Biochemist: The target is a bacterial N-acetylmuramoyl-L-alanine amidase domain-containing protein, with this sequence: MRKINKIIVHCSDSDIEAHQDISVIDYWHRERGFAMVGYHYFITWDGTIQKGRDLERVGAHCVGQNADSIGICLGGRHKFTKVQFTTLKALLFDLITRFNLRTTDVYPHNHFDKNKTCPNFDLDKI

The starting binder is a nanobody of 118 residues: QVQLVESGGGLVQAGGSLRLSCAASRSSPYILLMGWYRQAPGKQRELVADIMPFGLPEYADSVKGRFTIARDNAKNTAYLQMNSLKPEDTAVYYCNAVIRRDLLRLLWGQGTQVTVSS

Backbone model:
Amino acid sequence: MRKINKIIVHCSDSDIEAHQDISVIDYWHRERGFAMVGYHYFITWDGTIQKGRDLERVGAHCVGQNADSIGICLGGRHKFTKVQFTTLKALLFDLITRFNLRTTDVYPHNHFDKNKTCPNFDLDKI
Amino acid sequence: QVQLVESGGGLVQAGGSLRLSCAASRSSPYILLMGWYRQAPGKQRELVADIMPFGLPEYADSVKGRFTIARDNAKNTAYLQMNSLKPEDTAVYYCNAVIRRDLLRLLWGQGTQVTVSS
Repeated sequence: MRKINKIIVHCSDSDIEAHQDISVIDYWHRERGFAMVGYHYFITWDGTIQKGRDLERVGAHCVGQNADSIGICLGGRHKFTKVQFTTLKALLFDLITRFNLRTTDVYPHNHFDKNKTCPNFDLDKI
Repeated sequence: QVQLVESGGGLVQAGGSLRLSCAASRSSPYILLMGWYRQAPGKQRELVADIMPFGLPEYADSVKGRFTIARDNAKNTAYLQMNSLKPEDTAVYYCNAVIRRDLLRLLWGQGTQVTVSS
């Protein structure tokens, strides 16, 4: 099992309902040259969690940070639902406990990429 | 299959109290989060309260100080004590839970009507 030191939270940058599906993200990432979707988890507008890469696999979601991180993506750009955040809170609790992390080990994507606004919501309020 | 069984709703006068219960079946999963959402006619479903196994509860601003959520992990049951009820609390209250099996799953109860008369 690779060592997990952090969790990085992203958004899909789309408010289109048809894009609330990890298979669409997988298609986009394969077109960019990735082997498959770069995230480990995707949370749709209705709060459903969809699995991406196995946690044992290194992700492709944050340059320089993939080796020791888990990538979680919420569907949306400016539209997010409360139930997405309820599900995110539960998922974060589960992962923090499983990997013996602290709440300060959870980061928004733009913490590492200052040229982006991703995930477009205030993670500190979760 | 885990199911959420809700009880405790009904009709009550403004200023009164109700206690909602939500029991999960014992069919095996670890239950991470339990809580309630509510939906009034013509409105979006909104969070009321939720609680993690070892975390602090979360409350909507509109119910803070009046509602209290608690859980009994041995019974896989959550309780929502609703005090100082107001007509605007009238809604269908839906229990929800996030459970872990092979992947985390979000579950919803069937809903319980709460009606607060003025």

How does it sit on the target?

Structural biologist: The structures and binding effects here all come from prediction, not measurement. Numbering runs sequentially along each chain, without an antibody scheme.

The nanobody lies along the target helix from Lys82 to Arg98. Framework Tyr37, Leu47 and Trp108 cover the Lys82 end. In CDR2, Asp50 pairs with target Lys89, and Glu58 with both lysines. Hydrophobic CDR side chains meet target Ala90 and Phe93, while CDR3 also reaches the strands carrying Tyr41 and Ile49.

Biochemist: Is R100G deleterious to binding of the target?

Structural biologist: No, it is predicted to be neutral. CDR3 Arg100 forms a salt bridge with target Asp94 but also sits near the positive Arg98, so glycine may remove an attraction and a repulsion together. Nearby, binder Arg101 and Asp102 gain backbone hydrogen bonds to target Asp94 and Lys51, and some packing shifts. The starting design remains the incumbent.

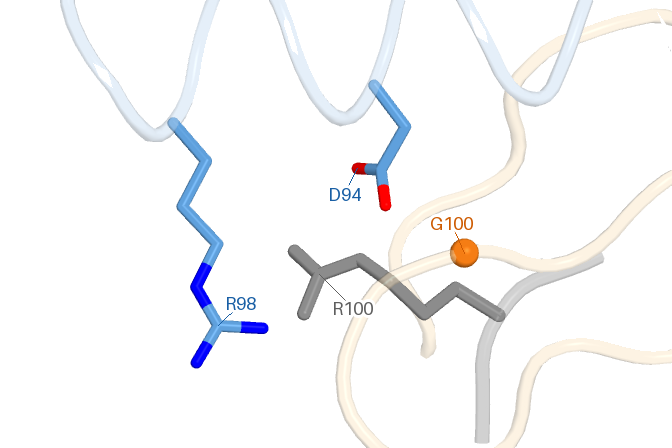
R100G beside target Asp94 and Arg98, with the old side chain gray, the new residue orange and target residues blue. Throughout, dashed lines are the polar contacts of just the one model drawn; the discussion ignores those that don't recur across predictions.

Biochemist: Would P53F/L104A help or hurt the interaction?

Structural biologist: Hurt, and badly, in the prediction. CDR2 Pro53 rests against target Phe93, and CDR3 Leu104 against Ile49, Leu91 and Asp94. The mutant cannot be placed reliably, so its contacts are unknown. Alanine may leave a hydrophobic patch uncovered, or phenylalanine may crowd Phe93.

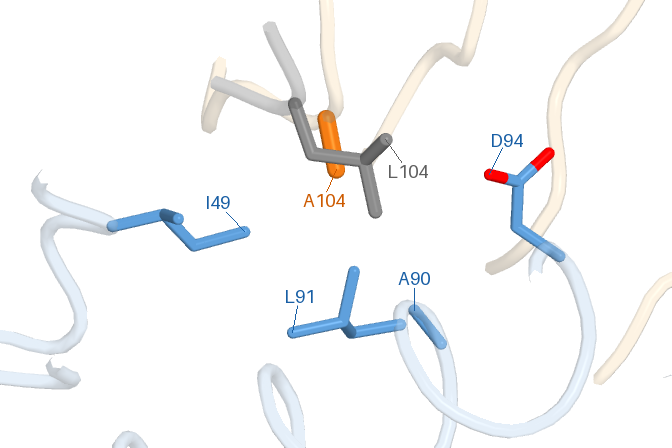
L104A with target Ile49, Ala90, Leu91 and Asp94.

Biochemist: Suppose someone swaps in Y30R. Is that an upgrade for binding?

Structural biologist: No, more of a wash, as modelled. CDR1 Tyr30 only grazes target Phe93, and arginine finds no lasting partner. Binder Leu33 and Met52 lose contact with target Ala90, at little apparent cost.

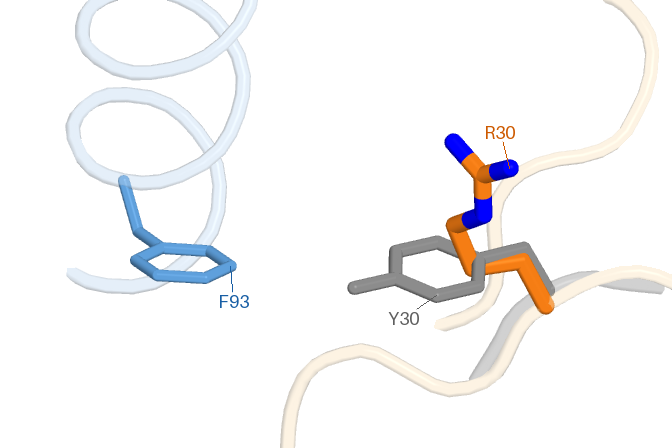
Y30R near target Phe93.

Biochemist: So if I introduce L56R, does binding go down?

Structural biologist: No, predicted binding holds steady. Neither leucine nor arginine at this CDR2 position keeps hold of the target, which probably explains why the added charge is tolerated.

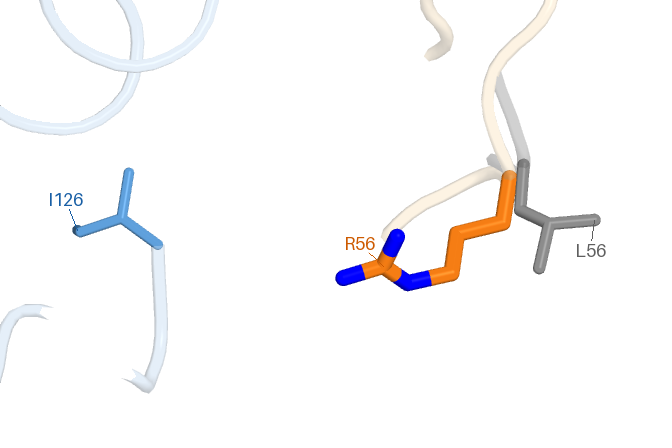
L56R with target Ile126.

Biochemist: How does R100Y/L104H change affinity for the target?

Structural biologist: It is expected to lower it sharply, and no dependable binding arrangement emerges. Tyrosine cannot reproduce Arg100's salt bridge to target Asp94, and histidine brings a more polar ring to where Leu104 meets target Ile49 and Leu91. Since glycine is tolerated at 100, I suspect the histidine, although tyrosine's bulk could also matter.

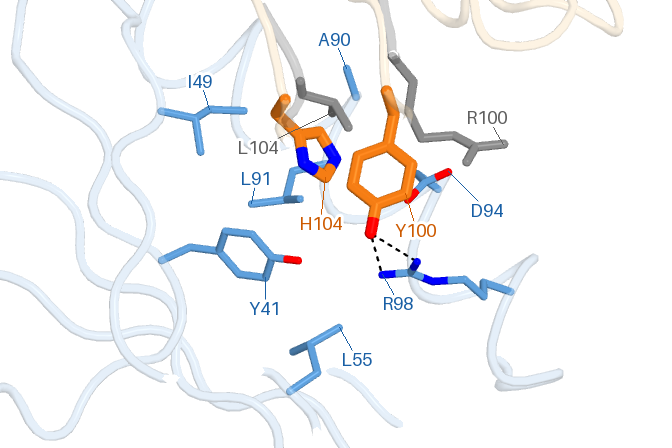
R100Y/L104H with target residues including Ile49, Leu91, Asp94 and Arg98.

Biochemist: Is L103Y/L104S deleterious to binding?

Structural biologist: Yes, strongly deleterious by prediction. CDR3 Leu103 lies across target Tyr41, Ile49, Gln50 and Lys51, but the mutant's placement is too uncertain to show what tyrosine does there. Serine is small and polar, a poor match for the patch beneath Leu104. Every severe loss so far replaces that leucine, which suggests its hydrophobic bulk matters, though each includes another substitution.

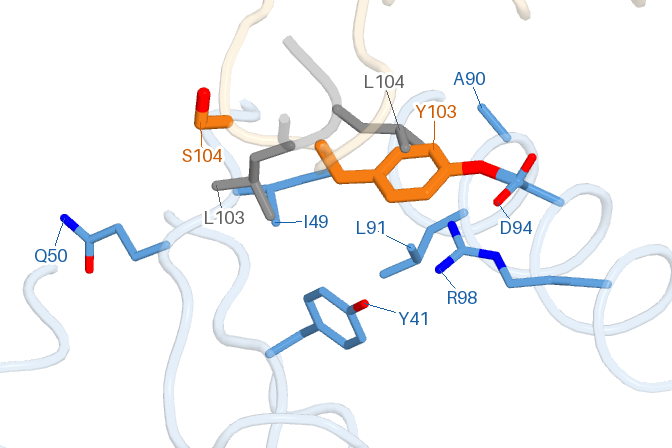
L103Y/L104S with target residues including Tyr41, Ile49, Gln50 and Leu91.

Biochemist: Would R100D/L106N help or hurt?

Structural biologist: Hurt, with a large computed loss and no trustworthy model of the complex. Aspartate puts a negative charge where Arg100 pairs with target Asp94, so attraction plausibly becomes repulsion. Asparagine replaces the CDR3 leucine resting on target Gly47, and its share cannot be separated out. The starting design is still the incumbent.

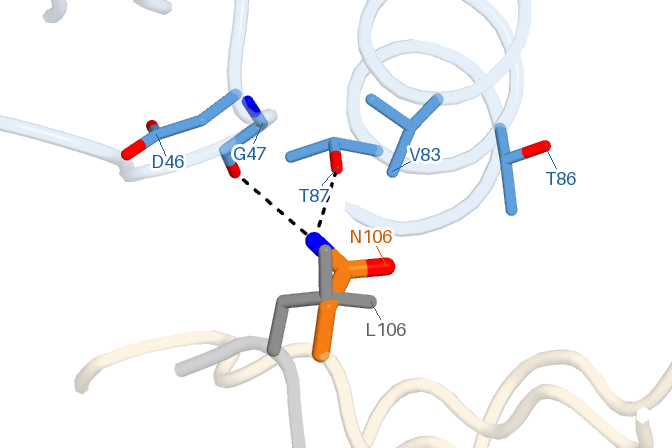
L106N with target Asp46, Gly47, Val83, Thr86 and Thr87.

Biochemist: Suppose someone swaps in L103D/L104I. Would that be an upgrade?

Structural biologist: Yes, a predicted upgrade, and this mutant becomes the incumbent. Asp103 trades leucine's packing for a salt bridge with target Lys51. Ile104 loses contact with target Asp94 but keeps Ile49 and Leu91 covered. Elsewhere, binder Tyr30 settles against target Phe93, Met52 meets Lys89, and Tyr37 hydrogen-bonds to the Val83 backbone. Adding a charge pair while preserving hydrophobic cover may explain the gain, but neither substitution can take sole credit.

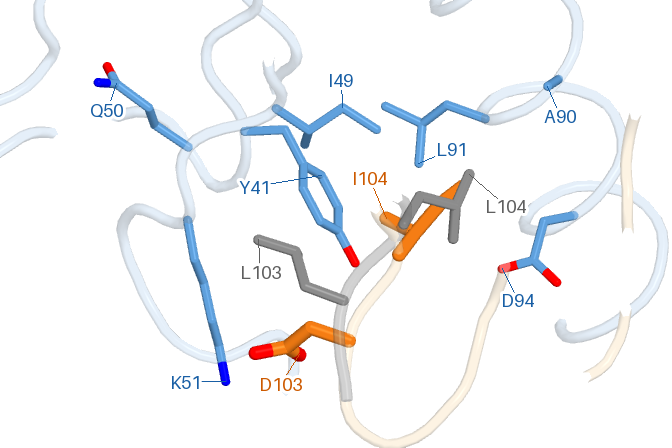
L103D/L104I with target residues including Ile49, Lys51 and Leu91.

Biochemist: If I add Y30F/L33Y/V98L to that incumbent, does binding go down?

Structural biologist: Yes, modelled binding drops steeply. In the incumbent, CDR1 Tyr30 touches target Phe93, Leu33 sits on Thr86 and Ala90, and CDR3 Val98 also meets Ala90. The mutant has no reliable placement to inspect. Alanine's small side chain allows a close approach, so enlarging positions 33 and 98 may push the nanobody off the helix.

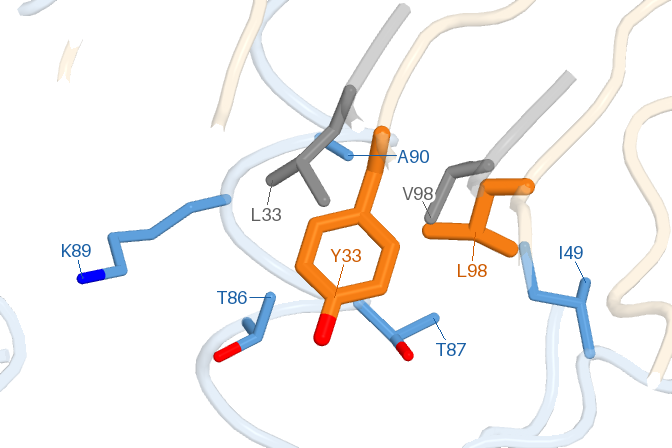
L33Y/V98L with target Ile49, Thr86, Thr87, Lys89 and Ala90.

Biochemist: How does D103W/L106N change affinity?

Structural biologist: It probably lowers it, going by the prediction. Trp103 spreads over target Tyr41, Ile49, Gln50 and Lys51 and hydrogen-bonds to the Ile49 backbone. Asn106 stays against target Gly47 and adds a hydrogen bond to Thr87. However, the Lys51 salt bridge disappears, binder Tyr30 leaves Phe93, and Tyr37 loses its Lys82 packing and its bond to the Val83 backbone. Those losses seem to outweigh the new contacts, and the incumbent stands.

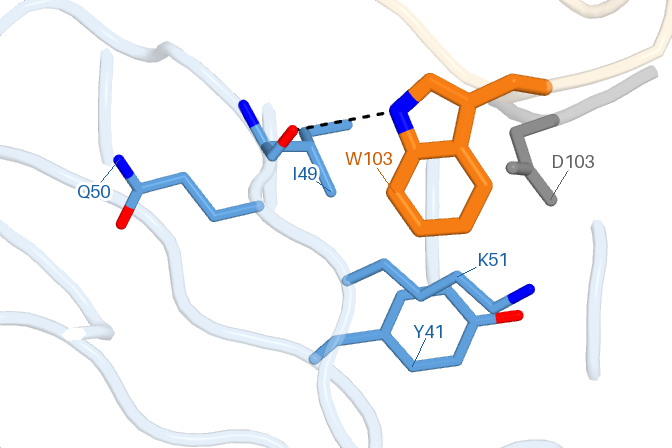
D103W with target Tyr41, Ile49, Gln50 and Lys51.

Biochemist: Is L106S deleterious to binding?

Structural biologist: No, it is computed to be neutral. Serine replaces leucine's packing on target Gly47 with a hydrogen bond to its backbone. Binder Val98 gains contact with target Thr87, and Trp108 bonds to the Asp46 backbone. In exchange, binder Asp50 loses its salt bridge, Tyr30 its packing and Tyr37 its bond to Val83. The changes appear to cancel, and the incumbent keeps Leu106.

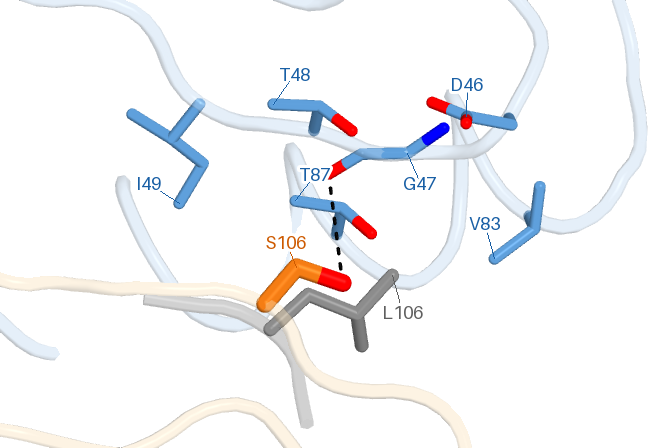
L106S with target residues including Asp46, Gly47 and Thr87.

Biochemist: Would I104Y help or hurt the interaction?

Structural biologist: Help, according to the prediction. Tyrosine keeps isoleucine's contacts with target Ile49 and Leu91, extends to Tyr41, Asp94 and Leu95, and hydrogen-bonds to Asp94 and Arg98. It seems well suited to a hydrophobic patch with a charged rim, offering a ring for one and a hydroxyl for the other. The gain comes even though binder Tyr30 and Leu32 slip off Phe93 and Tyr37 loses its bond to Val83. Tyr104 joins Asp103 in the new incumbent.

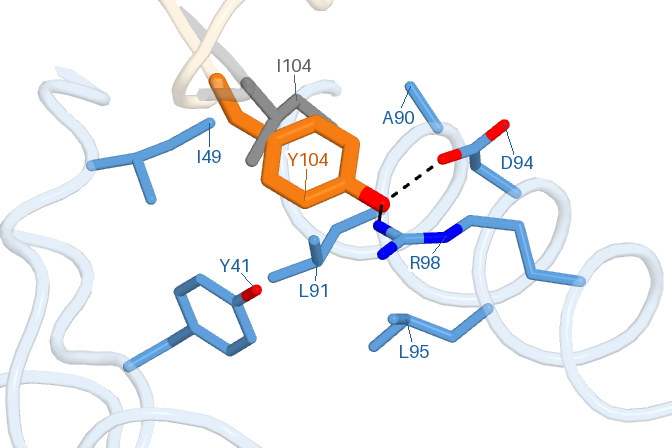
I104Y with target Tyr41, Ile49, Ala90, Leu91, Asp94, Leu95 and Arg98.

Biochemist: Suppose L56R goes into this background. Is it an upgrade?

Structural biologist: No, the prediction is again a wash. Leu56 merely brushes target Phe93, and arginine makes no persistent contact. Binder Pro53 takes over from Phe54 against that ring, and the incumbent is unchanged.

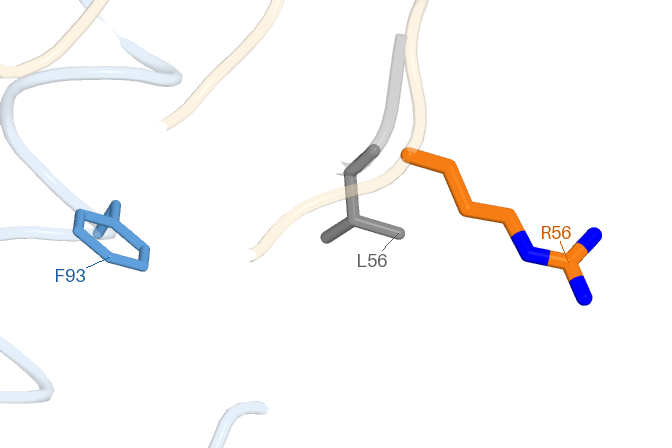
L56R with target Phe93.

Biochemist: So if I introduce P29A/M52L/F54S, does binding go down?

Structural biologist: No, predicted binding goes up, and all three substitutions enter the incumbent. In CDR2, Met52 touches target Ala90 and Phe93, whereas Leu52 touches Lys89 and Phe93. Ser54 still meets Phe93 despite its smaller size. Binder Pro53 also settles onto that ring, and Tyr37 regains its bond to the Val83 backbone. CDR1 position 29 has no stable contact either way. CDR2 may fit the helix better, but the contacts do not reveal which substitution is responsible.

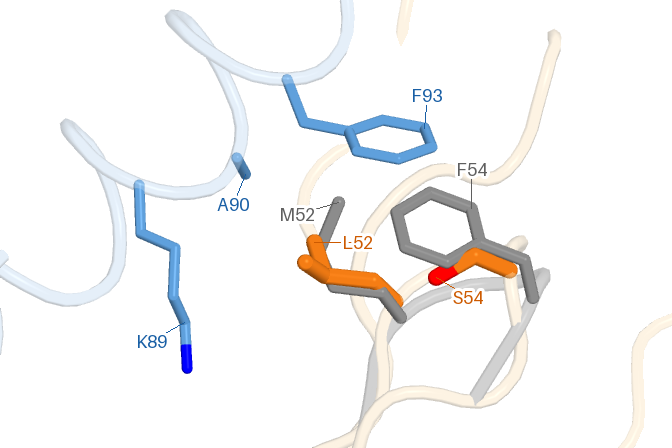
M52L/F54S with target Lys89, Ala90 and Phe93.

Biochemist: How does D50Q change affinity for the target?

Structural biologist: It is expected to lower it. Neutral glutamine gives up Asp50's salt bridge with target Lys89 and instead packs against Thr86 and hydrogen-bonds to it. Binder Tyr37 loses its own bond to Thr86, along with its Val83 backbone bond and Lys82 packing, so glutamine may be competing with it. New contacts from binder Pro53 to Ala90 and Tyr104 to Leu95 apparently fail to compensate. Asp50 stays.

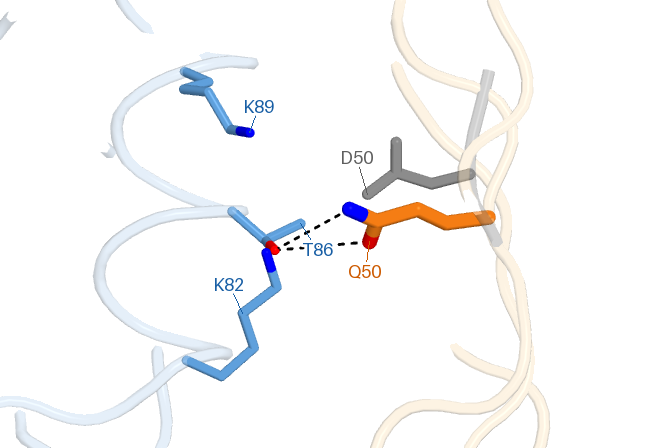
D50Q with target Lys82, Thr86 and Lys89.

Biochemist: Which design comes out best overall?

Structural biologist: The one carrying P29A/M52L/F54S/L103D/L104Y. It is predicted to bind far better than the starting design, with a confidently modelled interface. Its sequence is: QVQLVESGGGLVQAGGSLRLSCAASRSSAYILLMGWYRQAPGKQRELVADILPSGLPEYADSVKGRFTIARDNAKNTAYLQMNSLKPEDTAVYYCNAVIRRDDYRLLWGQGTQVTVSS

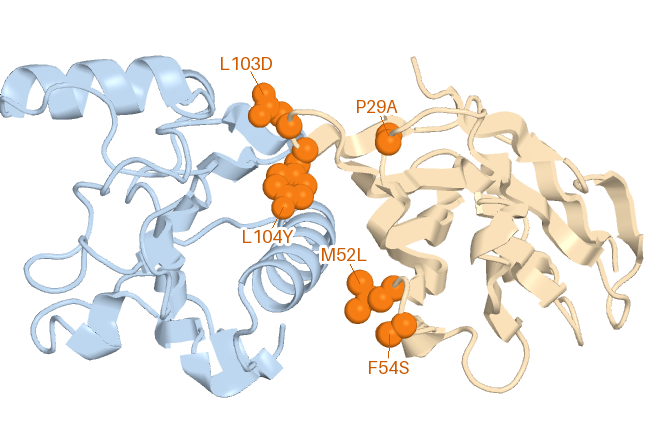
The whole final complex, with the target pale blue, the binder pale orange and side chains that differ from the start as orange spheres.

Biochemist: What does this target want from a binder?

Structural biologist: The predictions favor a substantial, largely hydrophobic side chain at binder position 104, covering target Ile49 and Leu91. Tyrosine does best among those tried, probably because it also bonds to Asp94 and Arg98. They also favor acidic residues facing the target's lysines. Asp50 opposite Lys89 has the most direct support, while Glu58 pairs with Lys82 and Lys89 but is never varied. Asp103 is less certain, since it arrives with another substitution and its Lys51 bridge is not a steady feature of the final interface.

Along the helix, the favored design keeps framework Tyr37 bonded to target Val83 and Thr86, compact hydrophobic Leu33 and Val98 over Ala90, and Leu52, Pro53 and Ser54 around Phe93. Binder positions 30, 56, 100 and 106 each tolerate a lone substitution without predicted gain.

The predictions argue against neutralizing Asp50. More tentatively, because the evidence comes from combined substitutions, they discourage alanine, serine or histidine at 104, extra bulk over target Ala90, and a negative charge facing target Asp94.